Biochemist: Which surface of the target does this nanobody cover? The target is an HPt domain-containing protein from Flavobacteriaceae, possibly just one domain of it.

Target: MSKGYSLKNVNELSGGDDEFVAVLVQTFLEEIPPDLDSMVQAVDSDNPQMAYQYAHKMKPNLQLFDIDLLTQIKQVEAWSKNNKAKEQIKPVLNDIVAAVNNAIEHLKEDFA

Starting nanobody: EVQLLESGGGEVQPGGSLRLSCAASGFGDGGKAMSWYRQAPGKQREWVSYIFGEIITEYAESVKGRFTISRDNAKNTLYLQMSSLRAEDTAVYYCAKILLDWVGGIIVPRNKVWGQGTLVTVKP

Structural biologist: A mostly helical face, where the target's hydrophobic L13, F20, V23 and L24 lie among the acidic D17, E19, E30 and E31. All structures and binding outcomes here are computed predictions, not measurements. Numbering is sequential along each chain, without an antibody scheme, and each trial modifies the parent, the best design so far.

Biochemist: Trial 1 is F52G/N111G. In CDR2, F52 rests on target V23, Q26 and T27; in CDR3, N111 grazes target F20. True or false: binding changes very little.

Structural biologist: False; predicted binding deteriorates sharply, and no reliable pose emerges. Losing the aromatic ring may be responsible, but this pair cannot separate the mutations.

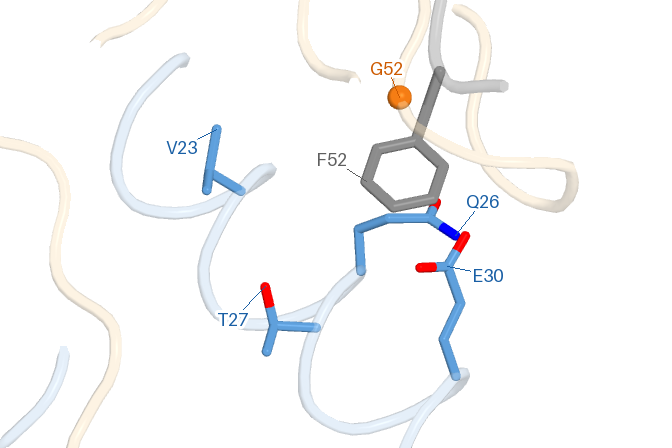
F52G beside target V23, Q26, T27 and E30, with the old side chain gray, the new orange and target residues blue. Throughout, dashed lines are the polar contacts of just the one model drawn; the text follows the consensus of the predictions, so the two can differ.

Biochemist: Trial 2 is G53R, at a CDR2 glycine with no steady target contact. Where does it stand relative to the parent?

Structural biologist: Far behind in predicted binding, with no dependable pose. Contacts don't explain it; perhaps the loop needs glycine's flexibility or small size.

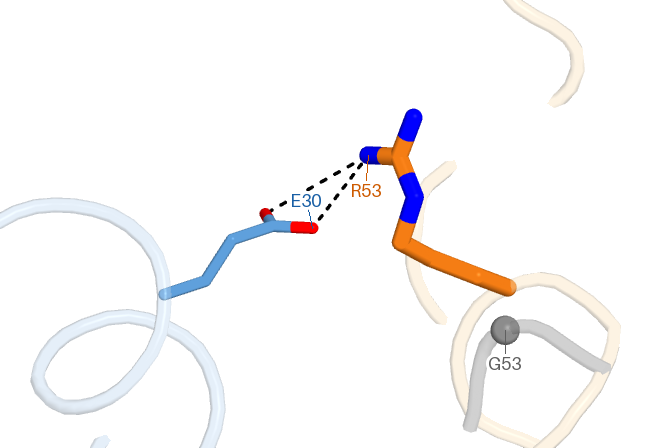
G53R with target E30.

Biochemist: Suppose F52G alone is present, as in trial 3, removing the ring from target V23, Q26 and T27. Is the binder poorer?

Structural biologist: Yes, it is predicted to be much poorer, and its placement is uncertain. F52G thus suffices for a large loss, probably because glycine leaves that stretch of helix uncovered.

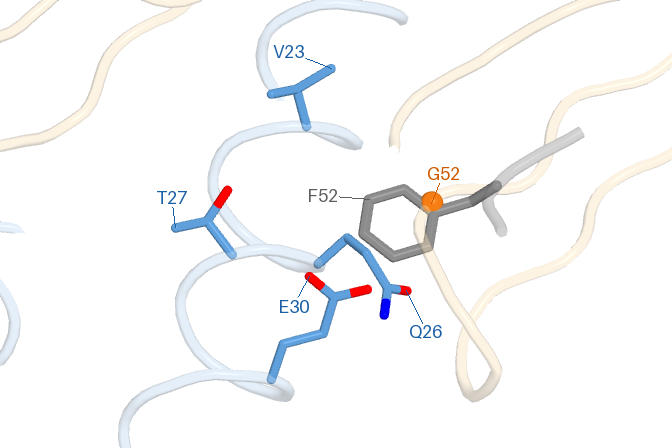
F52G with target V23, Q26, T27 and E30.

Biochemist: Trial 4 is E54L/W102R. E54 in CDR2 has no lasting target contact, and W102 in CDR3 lies against target E31. Does binding rise?

Structural biologist: Yes, predicted binding rises greatly, and this becomes the parent. R102 forms a salt bridge with E31, binder I106 gains contact with target L64, and L54 still has no steady partner. A more polar side chain plausibly suits the glutamate, though neither mutation is tested alone.

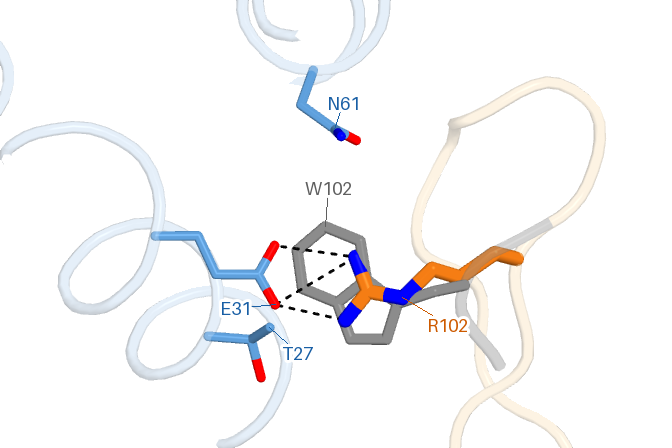
W102R with target T27, E31 and N61.

Biochemist: Trial 5 is E58I in CDR2, where the glutamate brushes target F111 and A112. True or false: binding hardly changes.

Structural biologist: False; modelled binding deteriorates. I58 only skims target Q26, while binder K32 and F52 lose packing against target E30, and binder A33 against target V23. A hydrophobic residue here may shift how the nanobody sits.

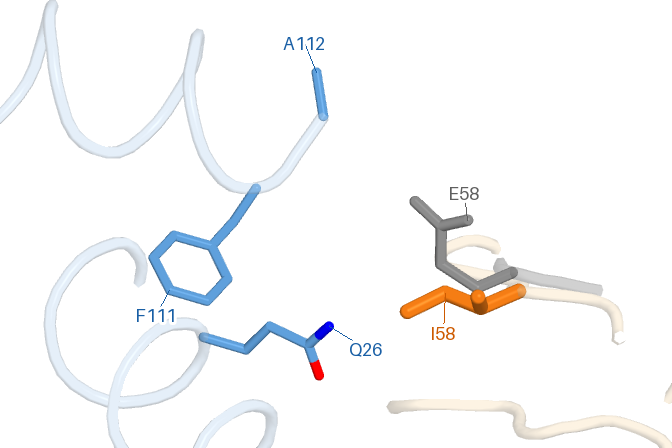
E58I with target Q26, F111 and A112.

Biochemist: Trial 6 is R110K, at a CDR3 arginine that just reaches target F20. Where does it stand?

Structural biologist: Ahead of the parent in predicted binding, so it is carried forward with E54L/W102R. K110 keeps the charge and the same marginal touch, so contacts don't explain the gain.

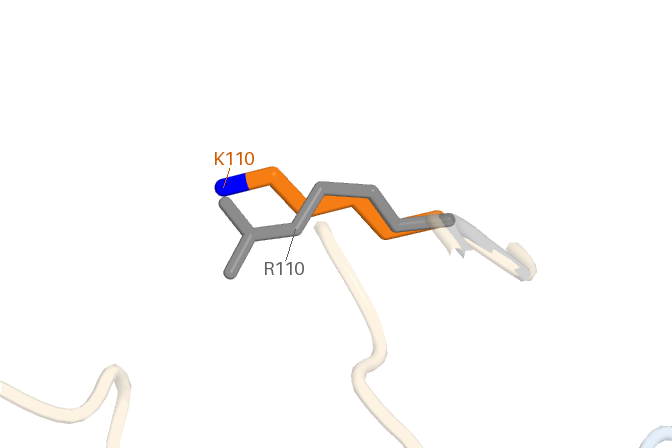
R110K, with no target residue close enough to draw.

Biochemist: Trial 7 is A33V/P109L. A33 in CDR1 touches target V23, and P109 in CDR3 nestles against target L13, S14, F20 and L24. Would the binder be poorer?

Structural biologist: Yes, far poorer in the prediction, with no convincing pose. Either larger side chain might crowd the interface, or the loop might need proline's rigidity.

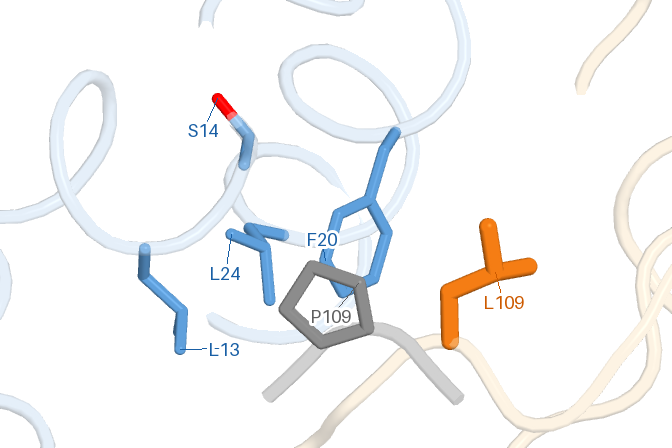
P109L with target L13, S14, F20 and L24.

Biochemist: Trial 8 is S35H/F52Y. S35 in CDR1 hydrogen-bonds to target E19, and binder F52 covers target V23, Q26, T27 and E30. Does binding rise?

Structural biologist: No, computed binding falls steeply, and no trustworthy pose remains. Both mutations add bulk where space may be tight, but their shares are unknown.

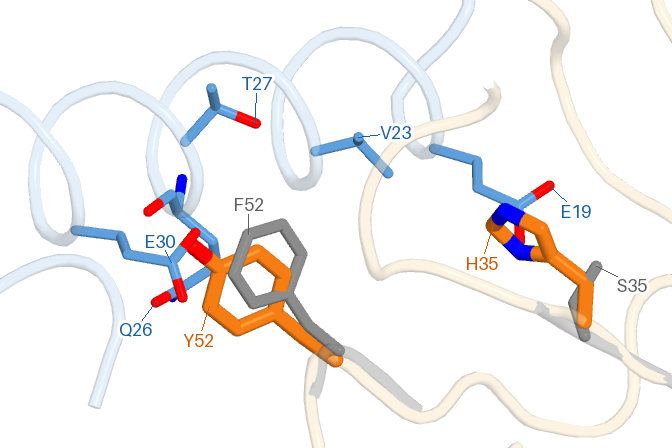
S35H/F52Y laid onto the parent's pose, with target E19, V23, Q26, T27 and E30.

Biochemist: Trial 9 is I56F, at a CDR2 isoleucine leaning on target Q26. True or false: binding stays much the same.

Structural biologist: False; predicted binding weakens. F56 scarcely reaches Q26, suggesting that a flat ring fits less well than the branched chain.

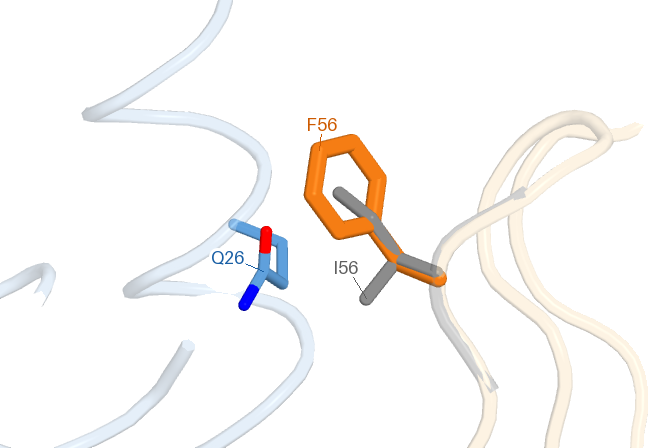
I56F with target Q26.

Biochemist: Trial 10 is L100V/R102Y in CDR3. L100 lies across target V23, L24 and T27, and R102 pairs with target E31. How does it compare with the parent?

Structural biologist: About level in predicted binding, so the parent stays. V100 only grazes its partners, Y102 packs against and hydrogen-bonds to E31, and binder I107 adds packing on target N61. A hydrogen bond may substitute for the salt bridge, although opposing effects could be cancelling.

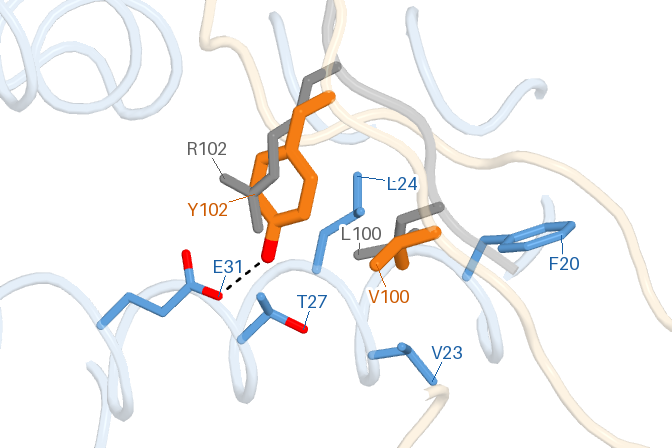
L100V/R102Y with target F20, V23, L24, T27 and E31.

Biochemist: Trial 11 is P109K/K112R in CDR3. P109 contacts target L13, S14, F20 and L24; K112 forms salt bridges with target D17 and E19 and rests on F20. Would the binder be poorer?

Structural biologist: Yes, much poorer, as modelled. K109 makes a salt bridge with D17, packs against D17 and F20, and hydrogen-bonds to the S14 backbone. R112 keeps both bridges but loses the F20 packing. Binder L100 trades target L24 and T27 for F20, and binder I98 leaves target V23. The new polar contacts apparently cannot repay the lost packing.

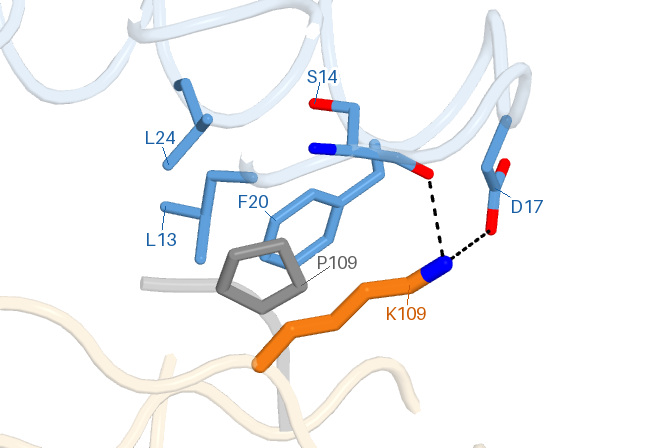
P109K with target L13, S14, D17, F20 and L24.

Biochemist: Trial 12 is E58L, at the CDR2 glutamate that lightly touches target F111. Does binding rise?

Structural biologist: No, predicted binding falls a long way. L58 has no steady partner. Binder W47 and Y50 gain contacts with target E19, but binder A33 and L100 come off target V23, and binder K32 loses packing on target E30. As with isoleucine, the damage seems indirect.

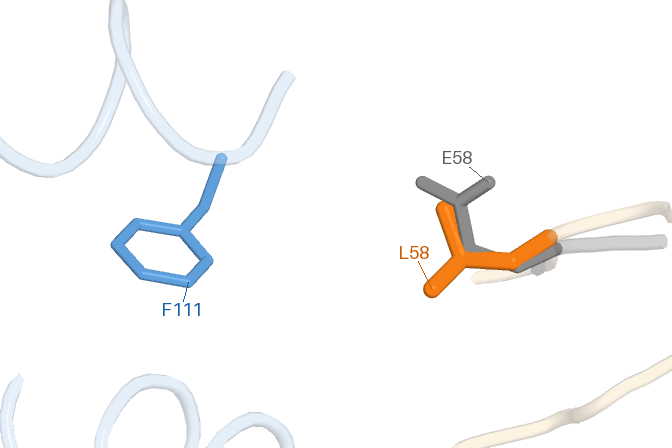
E58L with target F111.

Biochemist: Trial 13 is S35K, replacing the CDR1 serine that hydrogen-bonds to target E19. True or false: binding changes very little.

Structural biologist: False; computed binding deteriorates greatly. K35 does form a salt bridge with E19, but binder Y37 loses packing there, and binder Y50 moves from target A22 to Q26, which binder I56 leaves. Lysine is probably too long for this site.

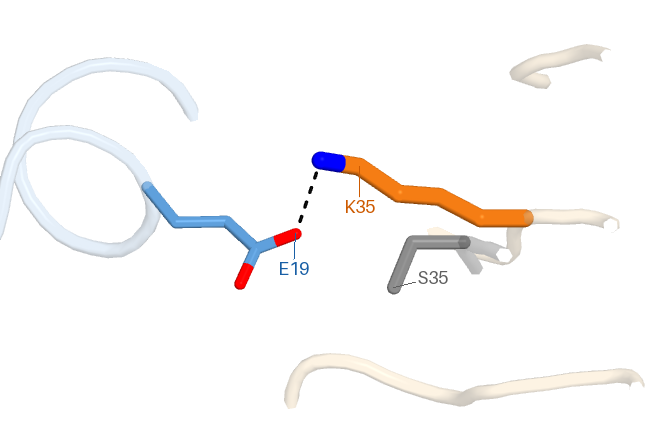
S35K with target E19.

Biochemist: Trial 14 is V108I, at a CDR3 valine sitting against target L13. Where does it stand?

Structural biologist: Behind the parent in predicted binding. I108 still meets L13, and binder I106 gains target P60, so the contacts offer no clear reason.

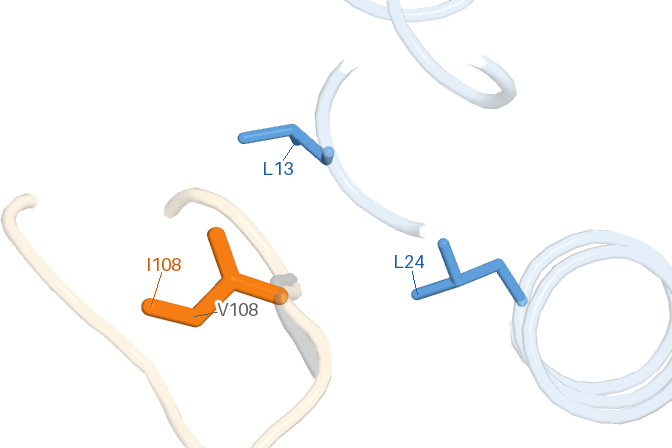
V108I with target L13 and L24.

Biochemist: Trial 15 is K112A, at the CDR3 lysine that bridges target D17 and E19 and lies on F20. Would the binder be poorer?

Structural biologist: Yes, it is expected to be far poorer, and it cannot be placed reliably. Alanine has neither the charge for those acids nor lysine's reach, which likely explains the loss.

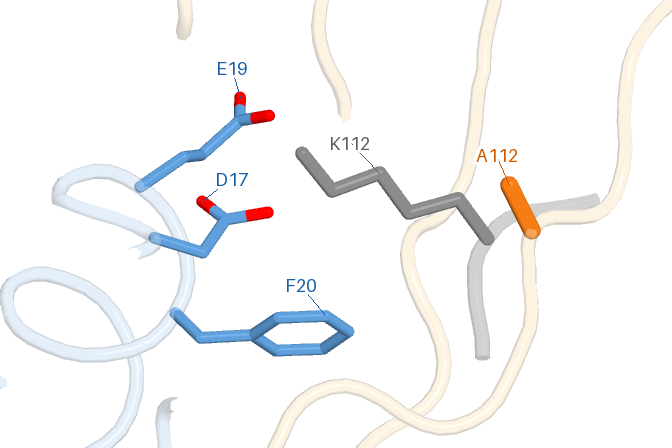
K112A laid onto the parent's pose, with target D17, E19 and F20.

Biochemist: Trial 16 is K32Y/P109K. K32 in CDR1 packs against target E30 and forms a salt bridge with it; binder P109 meets target L13, S14, F20 and L24. Does binding rise?

Structural biologist: No, modelled binding falls sharply. Y32 has no stable contact, K109 merely brushes F20, and binder G105 and I107 lose their backbone hydrogen bonds to target N61. Proline may hold CDR3 in shape, but the lost salt bridge could matter too.

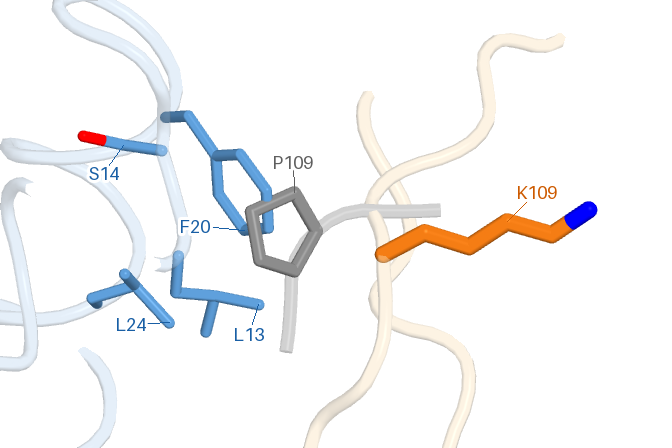
P109K with target L13, S14, F20 and L24.

Biochemist: Trial 17 is Y50F/L99V. Y50 in CDR2 rests on target A22 and V23, and L99 in CDR3 grazes target F20. True or false: binding barely changes.

Structural biologist: False; predicted binding deteriorates severely. F50 keeps those partners and adds target E19, while V99 has no steady contact. Binder K32, A33 and L100 lose packing on target E30, V23 and L24, respectively. Either mutation might reseat the nanobody.

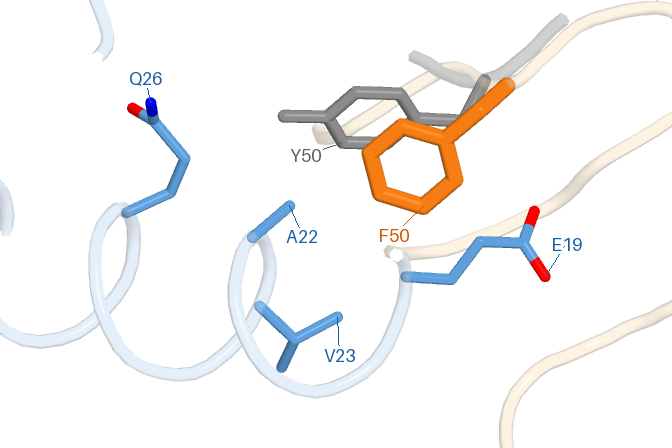
Y50F with target E19, A22, V23 and Q26.

Biochemist: Which design is best overall?

Structural biologist: The one carrying E54L/W102R/R110K, with a confidently modelled interface and far better predicted binding than the start: EVQLLESGGGEVQPGGSLRLSCAASGFGDGGKAMSWYRQAPGKQREWVSYIFGLIITEYAESVKGRFTISRDNAKNTLYLQMSSLRAEDTAVYYCAKILLDRVGGIIVPKNKVWGQGTLVTVKP

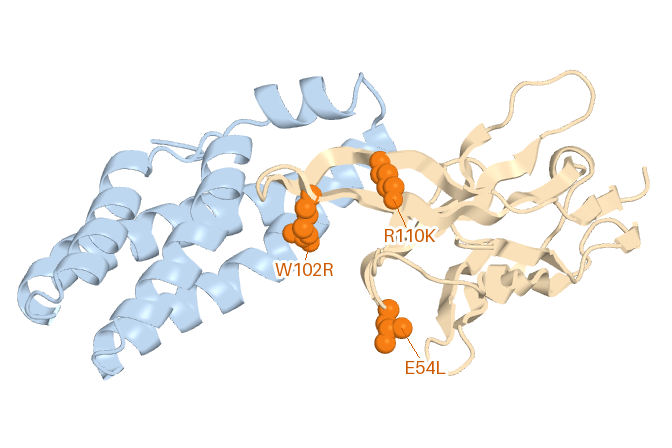
The final complex, with the target pale blue, the binder pale orange and the E54L/W102R/R110K side chains as orange spheres.

Biochemist: So what does this target want from a binder?

Structural biologist: The predictions favor a close-fitting hydrophobic center with polar partners for the surrounding acids. Binder F52, I98, L100, I107 and P109 cover the patch around target F20, V23, L24 and T27, while the CDR3 backbone hydrogen-bonds to target N61. Beside them, binder I56 and V108 are preferred to the larger replacements tried.

Target D17 and E19 take binder K112, with a small hydrogen-bonding serine at binder 35 also serving E19. Target E30 takes binder K32, and target E31 takes arginine, or possibly tyrosine, at binder 102. The favored design also has L54, never tested alone, and K110, whose benefit is unexplained.

The predictions argue against stripping the side chains from binder F52 or K112, enlarging G53 or S35, or making E58 hydrophobic. Every variant replacing P109 also fares badly, though each carries a second mutation. An added salt bridge appears to be a poor trade when it disturbs the packing nearby.